Designing a nanobody against iridovirus protein 242L

The target is the putative GIY-YIG domain-containing protein 242L from Iridovirus.

Target sequence: MEEKNGWNIYMVTMKNGNIYTGISNNVLKRFDTHCNGKGAKCLRGKGPLKLSWFSKANYSHGEAASLEYTIKKQTKKVKLQIIKLNVLDVKTFLNGKMK

Starting nanobody, numbered sequentially along the chain: QVQLVETGGGLVQAGGSLRLSCAASGRISSYFNMAWFRQAPGTEREFVALIDTDGITRYADSVKGRFVISRDNDKNMAYLQMNSLKSEDTAIYYCGALLPLGAGTIIDESRVAYWGQGTQVTVSS

Predicted complex (target, then binder):
Amino acid sequence: MEEKNGWNIYMVTMKNGNIYTGISNNVLKRFDTHCNGKGAKCLRGKGPLKLSWFSKANYSHGEAASLEYTIKKQTKKVKLQIIKLNVLDVKTFLNGKMK
Amino acid sequence: QVQLVETGGGLVQAGGSLRLSCAASGRISSYFNMAWFRQAPGTEREFVALIDTDGITRYADSVKGRFVISRDNDKNMAYLQMNSLKSEDTAIYYCGALLPLGAGTIIDESRVAYWGQGTQVTVSS
């Protein structure tokens, strides 16, 4: 089964400093939807929102979903490291981090 | 995708002023920090100025007090007012859009998500 590449993982920082992880094939449009209150329910009322990071590497939809699941289990500290280091490919980062 | 287009470059005498403009495509530019970098021949692209999403500014030491960065989110514009220009300011100036940065983050070209094409500024004696 061939899946379309072009999915990215991204992080949104809420006003309270909490970090939301998501995936999209159009991160900027998805972030705009969040800012307009029409995206994820957990982000509504949590503004101002900031798009704090997105992966430069592209993934298939299935791979992005798997990575999203793994990243959502990480601590806030790990998510902040991804943002601070401007991680390009989370697979490489997660492999190094898990060592 | 964000497209950025710089205008306002040109030839100016030392001591003069120029105002650079950066037009961003679409309304999503307000989600980014906006910055100016410059590159002289034979050098690496260097940071000049940044204005974040909250309007807070940072400047390279070489331009503090002479350059002023600003933005107009309603018009999807960022500006660089350059005063008291010196021959050392001769360079191609690039507008960049950056994701919001954490406190203490070093600003360099690796942080830029989208670049403009650049506009030449030449300062003559």
């Amino acid at each position: 089964m061939e899946e379309k590449n072009g999915w990215n993982i991204y992080m949104v920082t809420m006003k309270n400093g909490n970090i939301y992880t998501g995936i999209s094939n159009n991160v900027l449009k998805r972030f705009d939807t969040h800012c307009n209150g029409k995206g994820a329910k957990c982000l509504r009322g949590k503004g101002p929102l900031k798009l704090s990071w997105f992966s430069k590497a592209n993934y298939s939809h299935g791979e992005a979903a798997s990575l999203e699941y793994t990243i959502k289990k990480q601590t806030k500290k790990v998510k902040l490291q991804i943002i601070k280091l401007n991680v390009l490919d989370v697979k490489t980062f997660l492999n190094g981090k898990m060592k | 995708q964000v497209q950025l287009v710089e205008t306002g470059g040109g030839l100016v005498q030392a001591g003069g002023s120029l105002r650079l403009s950066c037009a961003a495509s679409g309304r999503i530019s307000s989600y980014f920090n906006m910055a100016w970098f410059r590159q002289a021949p034979g050098t690496e692209r260097e940071f000049v100025a940044l204005i974040d999403t909250d309007g807070i500014t940072r400047y390279a030491d070489s331009v503090k007090g002479r350059f002023v960065i600003s933005r107009d989110n309603d018009k999807n514009m960022a500006y660089l007012q350059m005063n008291s220009l010196k021959s050392e300011d001769t360079a191609i100036y690039y507008c960049g859009a950056l994701l919001p940065l954490g406190a203490g983050t070093i600003i360099d070209e690796s942080r830029v998500a989208y670049w403009g094409q650049g506009t030449q500024v030449t300062v003559s004696s």

All structures and outcomes here are computed, not measured.

1. We begin with Y31H and F32D in the binder's CDR1 and L99F in CDR3. Y31 contacts the target's helical F31, D32 and C35, hydrogen-bonding to D32; F32 meets target L28; and L99 lies along the target's L51–F54 strand. Here the substitutions sharply lower predicted binding, leaving no reliable placement for the nanobody. Putting a charge beside a leucine may contribute, but we cannot separate the three effects.

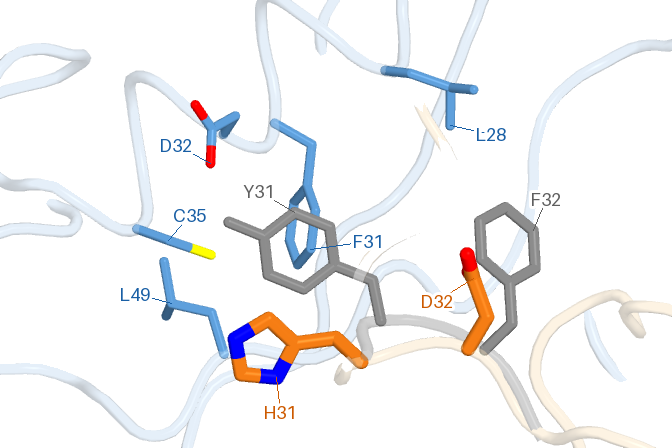
Y31H and F32D are overlaid on the earlier pose near target L28, F31, D32 and C35, with old side chains gray, new ones orange and target residues blue. In every panel, a dashed line is a polar contact in that particular model; the text goes by what most predictions agree on, which may be fewer bonds.

2. Again from the starting design, we make R111S and Y114L in CDR3. R111 hydrogen-bonds to the backbone of target K84, and Y114 rests against target L28. The variant shows far poorer predicted binding, and its position is uncertain. The shorter side chains may fail to reach those partners.

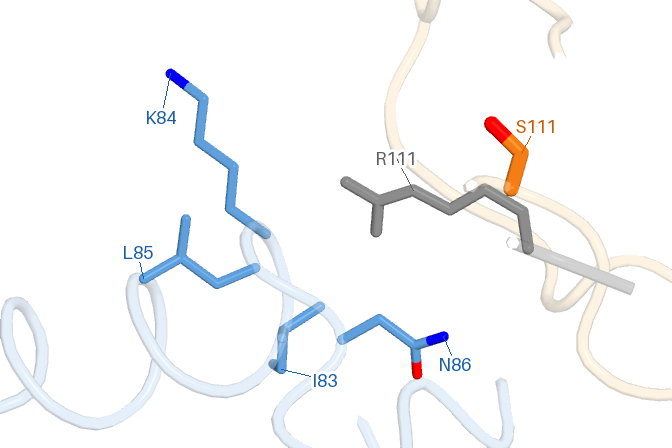
R111S is shown with target I83, K84, L85 and N86.

3. Next come L99H, I107V and S110T, all in CDR3. L99 covers the target strand, I107 has no lasting contact, and S110 makes a backbone hydrogen bond to target N86. Binding drops steeply, per the model, and no dependable arrangement emerges. Histidine may be too polar to replace leucine on this strand.

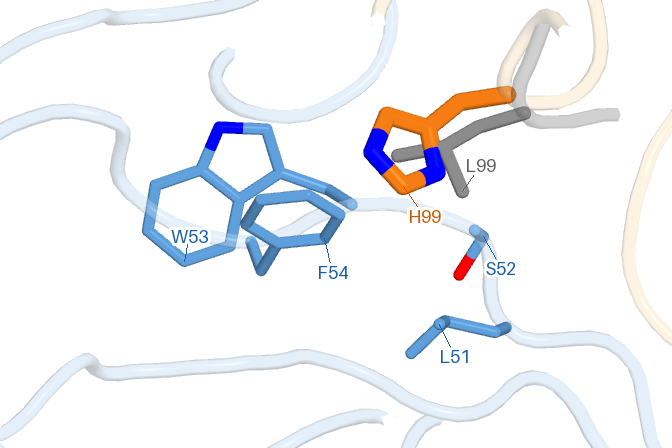
L99H is overlaid on the earlier pose beside target L51, S52, W53 and F54.

4. This candidate combines S30R in CDR1 with G102L and T105M in CDR3, three positions without a consistent target contact. Here the substitutions greatly raise predicted binding, and we carry all three forward. L102 now meets target L80 and I83, M105 lies against target K84, and R30 stays free. The likely gain is hydrophobic coverage of this helix, where even lysine offers a nonpolar stem.

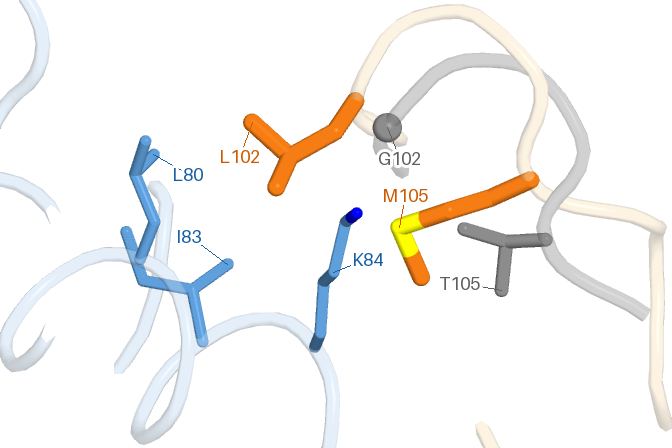
G102L and T105M appear with target L80, I83 and K84.

5. On that design we try L99F, L102V and R111P in CDR3. L99 touches target L51, W53 and F54, L102 touches L80 and I83, and R111 hydrogen-bonds to the backbone of I83 and K84. The variant shows poorer predicted binding. F99 trades target L51 for S52, V102 moves to target T13, and P111 rests on target N86. Neighbouring binder residues gain contacts, but binder D54 loses its salt bridge to target K50, and Y31 leaves target C35. Releasing the helix around I83 plausibly outweighs the gains.

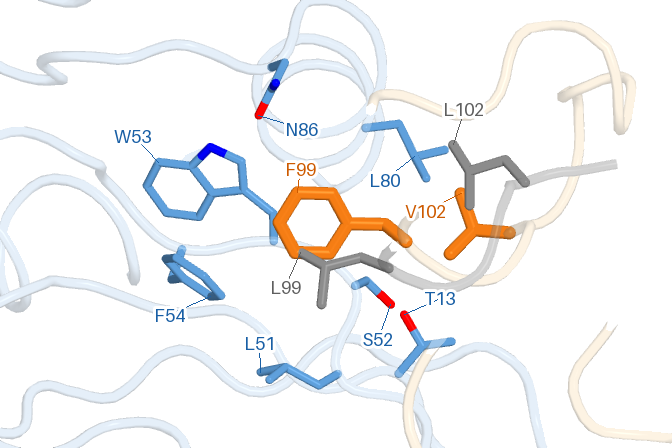
L99F and L102V are shown among target T13, L51–F54, L80 and N86.

6. Now consider A103P, I106P and A113V, at CDR3 positions that have no regular partner on the target. Binding rises, per the model, making this the best design so far. V113 only grazes target F54 and neither proline engages the target, so the contacts explain little. Proline restricts the backbone and might help hold the loop in a useful shape.

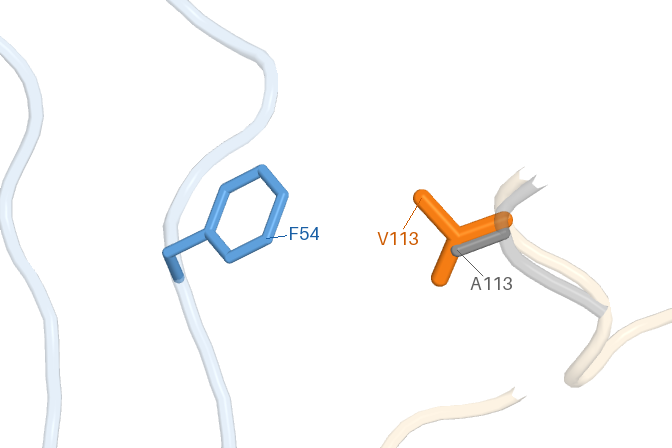
A113V is shown beside target F54.

7. We next pair T53L in CDR2 with S110N in CDR3. T53 just brushes target K50, as S110 does target N86. Here the pair lowers predicted binding. L53 settles against K50 and N110 makes a backbone hydrogen bond to N86, while V113 moves closer to target F54. However, L102 loses target L80, which may cost more than these additions return.

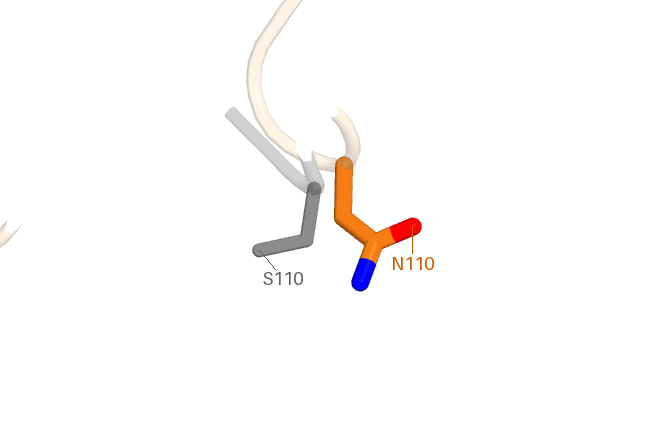
S110N is shown with no target residue near enough to draw.

8. The next candidate carries L99H, M105E and S110T in CDR3. The old residues meet the target's L51–F54 strand, K84 and, faintly, N86, respectively. The variant shows much poorer predicted binding. Yet H99 stays on the strand and hydrogen-bonds to the L51 backbone, E105 still meets K84, and T110 makes a backbone hydrogen bond to N86. Y31 does lose target C35, but contacts alone hardly explain the drop. Burying polar groups in place of leucine and methionine may be costly.

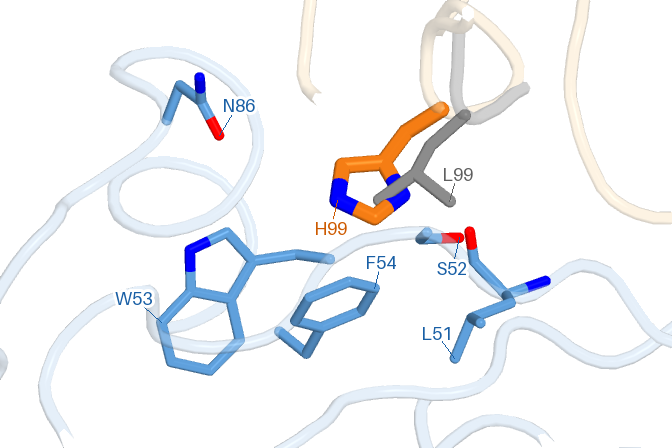
L99H appears with target L51–F54 and N86.

9. We turn to R27Q in CDR1 and T53P in CDR2. R27 forms a salt bridge with target D32, and T53 skims target K50. Binding falls sharply, per the model. Q27 scarcely reaches D32 and P53 has no stable contact; the bridge from binder D54 to K50 also disappears, as does L102's contact with target L80. Losing both charge pairs is a plausible cause.

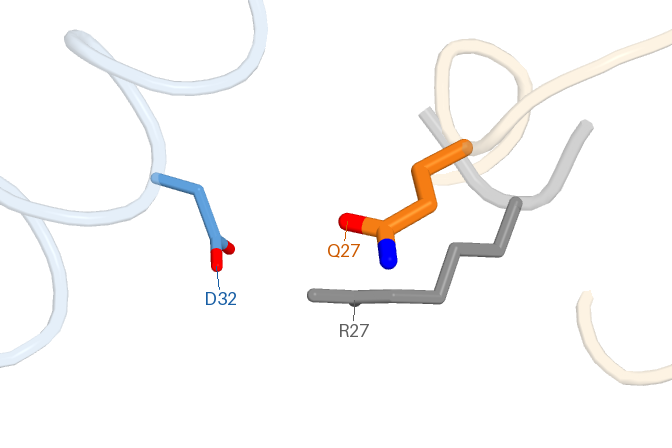
R27Q is shown near target D32, with the old binder overlaid on the new pose.

10. This candidate has R27M and I28V in CDR1, plus D54Y in CDR2. R27 and D54 pair with target D32 and K50, while I28 touches target L28. Here the substitutions greatly lower predicted binding. M27 lies across target L28, K29 and D32, V28 disengages, and Y54 only grazes target P48. Binder R30 picks up a bridge to D32, apparently too little to offset these changes and L102's loss of target L80.

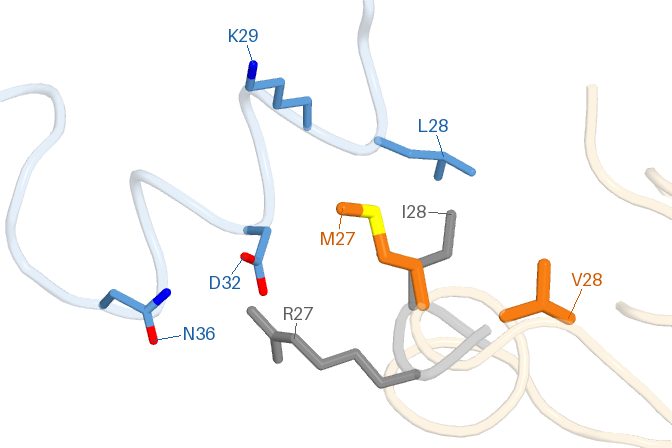
R27M and I28V appear with target L28, K29, D32 and N36.

11. Back in CDR3, we make P100R, L102F and R111P. P100 rests on target K50, L102 on L80 and I83, and R111 bonds to the target backbone at I83 and K84. The variant shows far poorer predicted binding. R100 hydrogen-bonds to target T13 and meets S52 and I83, F102 shifts to I83 and K84, and P111 merely brushes N86. Proline cannot donate arginine's hydrogen bonds, and moving a proline within the loop may also distort it.

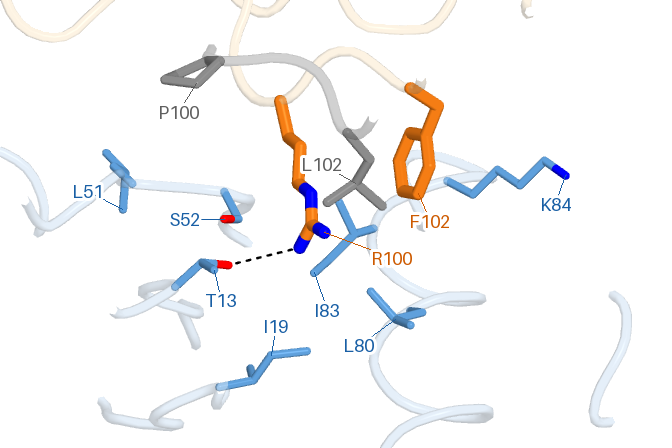
P100R and L102F are shown with target residues including T13, S52, L80, I83 and K84.

12. Next are I28L in CDR1 and S110N in CDR3. I28 contacts target L28, and S110 lightly touches target N86. Binding rises, per the model, and both substitutions join the best design so far. The binder's new L28 reaches target D32 as well as target L28, N110 makes a backbone hydrogen bond to N86, and V113 sits more firmly on target F54. Because S110N also appears in the unsuccessful seventh candidate, leucine's different shape is a tempting explanation, though neither substitution is tested alone.

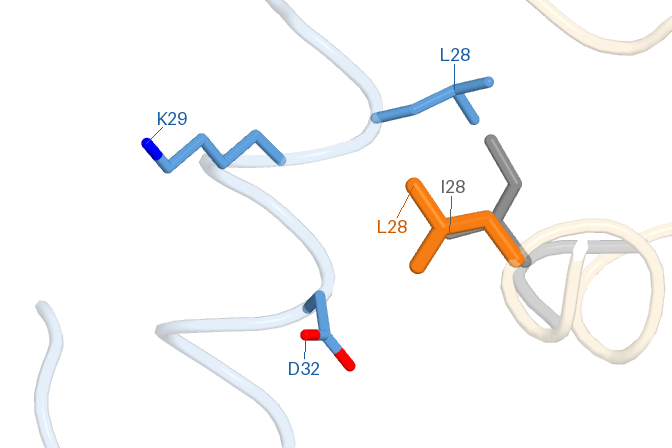
I28L appears beside target L28, K29 and D32.

13. From there we try T53Y in CDR2 with M105Q and R111N in CDR3. T53 skims target K50, M105 lies on K84, and R111 bonds to the I83 and K84 backbone while leaning on N86. Here the substitutions sharply lower predicted binding. Y53 presses against K50, but D54's salt bridge to that lysine is lost. Q105 and N111 keep only faint contacts with K84 and N86, respectively, suggesting that this patch suits methionine's nonpolar character and arginine's reach.

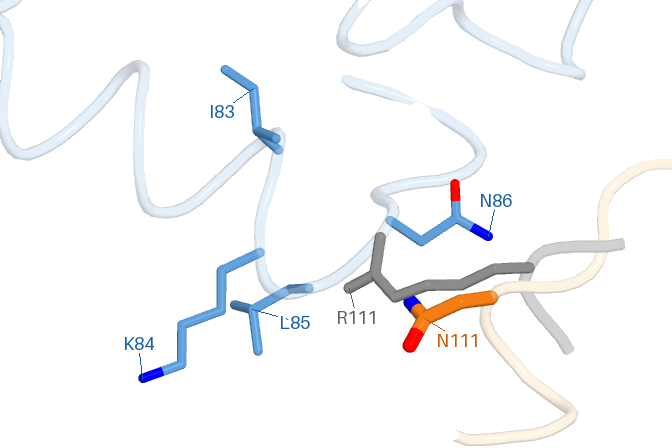
R111N is shown with target I83, K84, L85 and N86.

14. Now we combine L28G and Y31F in CDR1 with T53Y in CDR2. Binder L28 touches target L28 and D32; Y31 contacts target F31, D32 and C35; and T53 grazes target K50. The variant shows much poorer predicted binding. Glycine loses contact, and the new phenylalanine, lacking a hydroxyl, gives up the D32 hydrogen bond along with the C35 contact. Y53 meets K50, and both salt bridges vanish. A loosened hold on the helix around D32 probably contributes.

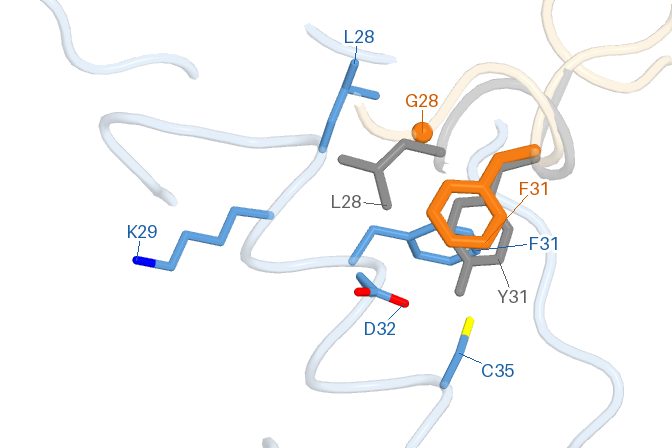
Y31F and L28G appear with target L28, K29, F31, D32 and C35.

15. This candidate places L99P, L102P and V113A in CDR3. L99 spans target L51–F54, L102 covers L80, I83 and K84, and V113 rests on F54. Binding drops, per the model. P99 retains only S52, P102 only I83, and A113 just brushes target F54 and K56. Although binder F32 gains contact with F54, reduced hydrophobic coverage is the likely cost.

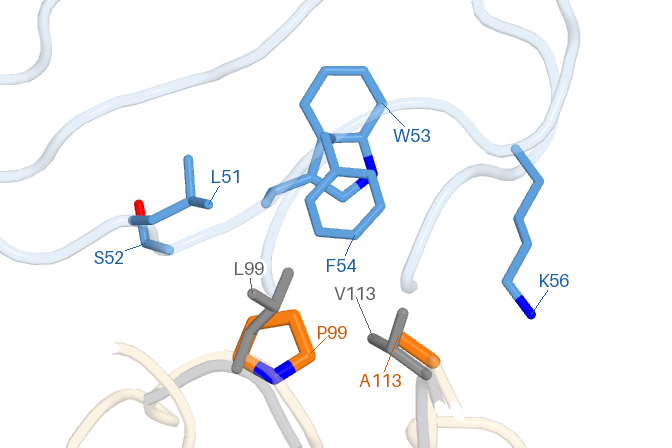
L99P and V113A are shown with target L51–F54 and K56.

16. We next make Y31K in CDR1 and D54Q in CDR2. Y31 sits against target F31, D32 and C35, and D54 pairs with target K50. Here the substitutions greatly lower predicted binding, and the nanobody cannot be placed reliably. Lysine could in principle pair with D32, but that seems not to compensate for removing both an aromatic ring and K50's acidic partner.

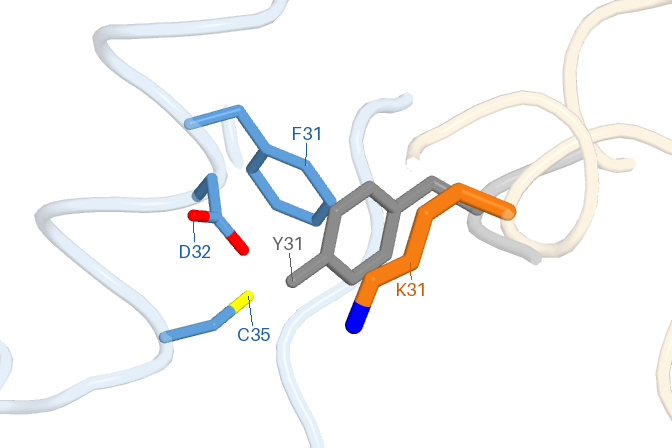
Y31K appears beside target F31, D32 and C35.

17. Consider F32K in CDR1 with R111G and V112D in CDR3. F32 touches target L28, R111 engages target I83, K84 and N86, and V112 has no persistent contact. The variant shows far poorer predicted binding, with no trustworthy geometry to inspect. Placing a charge by target L28 and removing arginine's hydrogen bonds are both possible causes.

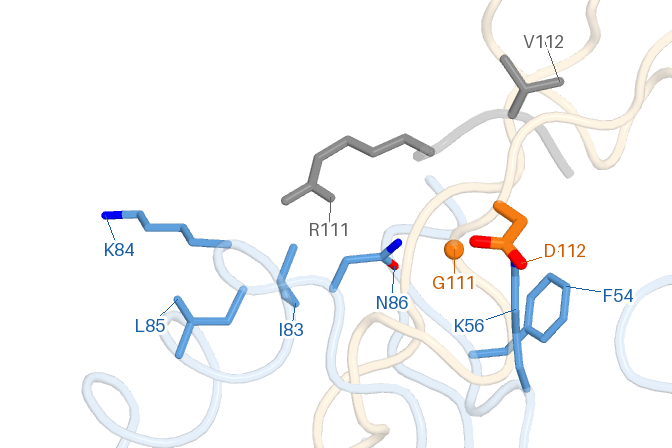
R111G and V112D are overlaid on the earlier pose near target F54, K56 and I83–N86.

18. With R30S in CDR1 and V113A in CDR3, we restore two starting residues. R30 has no regular partner, whereas V113 lies against target F54. Binding drops, per the model. S30 is likewise unengaged, and A113 only skims target F54 and K56. Less cover for F54 could explain this, although an indirect contribution from R30 remains possible.

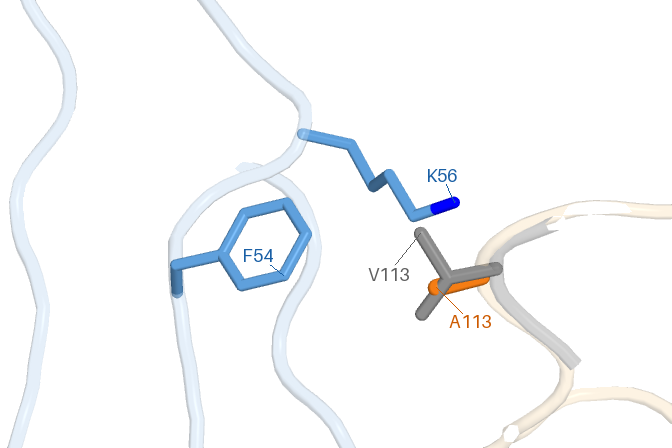
V113A is shown with target F54 and K56.

The best design overall is the twelfth candidate, carrying I28L, S30R, G102L, A103P, T105M, I106P, S110N and A113V. Its predicted binding is far better than that of the starting design, and its interface is modelled with confidence.

Final sequence: QVQLVETGGGLVQAGGSLRLSCAASGRLSRYFNMAWFRQAPGTEREFVALIDTDGITRYADSVKGRFVISRDNDKNMAYLQMNSLKSEDTAIYYCGALLPLLPGMPIDENRVVYWGQGTQVTVSS

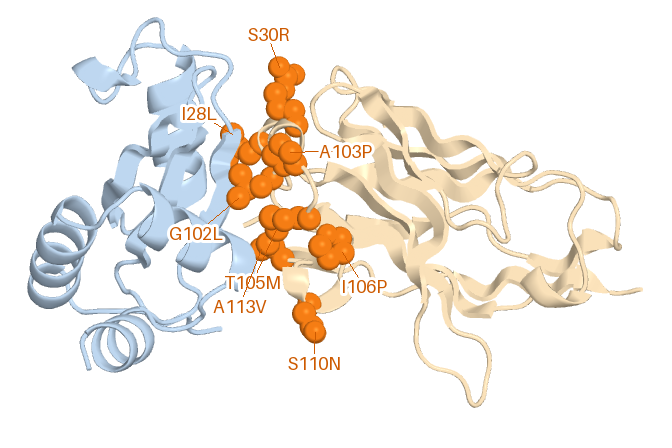
The whole final complex is shown with the target pale blue, the binder pale orange and side chains that differ from the start as orange spheres.

So what does this target want from a binder? Along the target helix from L28 to C35, the predictions favor leucine at binder position 28, aromatic rings at 32 and 114, and tyrosine at 31, which supplies both a ring and a hydrogen bond. They also favor two charge pairs: binder R27 with target D32, and binder D54 with target K50.

On the target's K50–F54 strand, they favor the binder's nonpolar L99, P100 and V113. On the helix bearing L80, I83 and K84, they favor hydrophobic L102 and M105, with R111 reaching the target backbone and N110 making a backbone hydrogen bond to nearby N86.

Since the substitutions come in groups, these individual preferences remain inferences. The predictions argue against making the hydrophobic positions polar or smaller, replacing R111, or disturbing the salt bridges; every candidate that alters T53, beside D54, also fares worse. Above all, they favor adding nonpolar contact from unused CDR3 positions while keeping the existing contacts intact.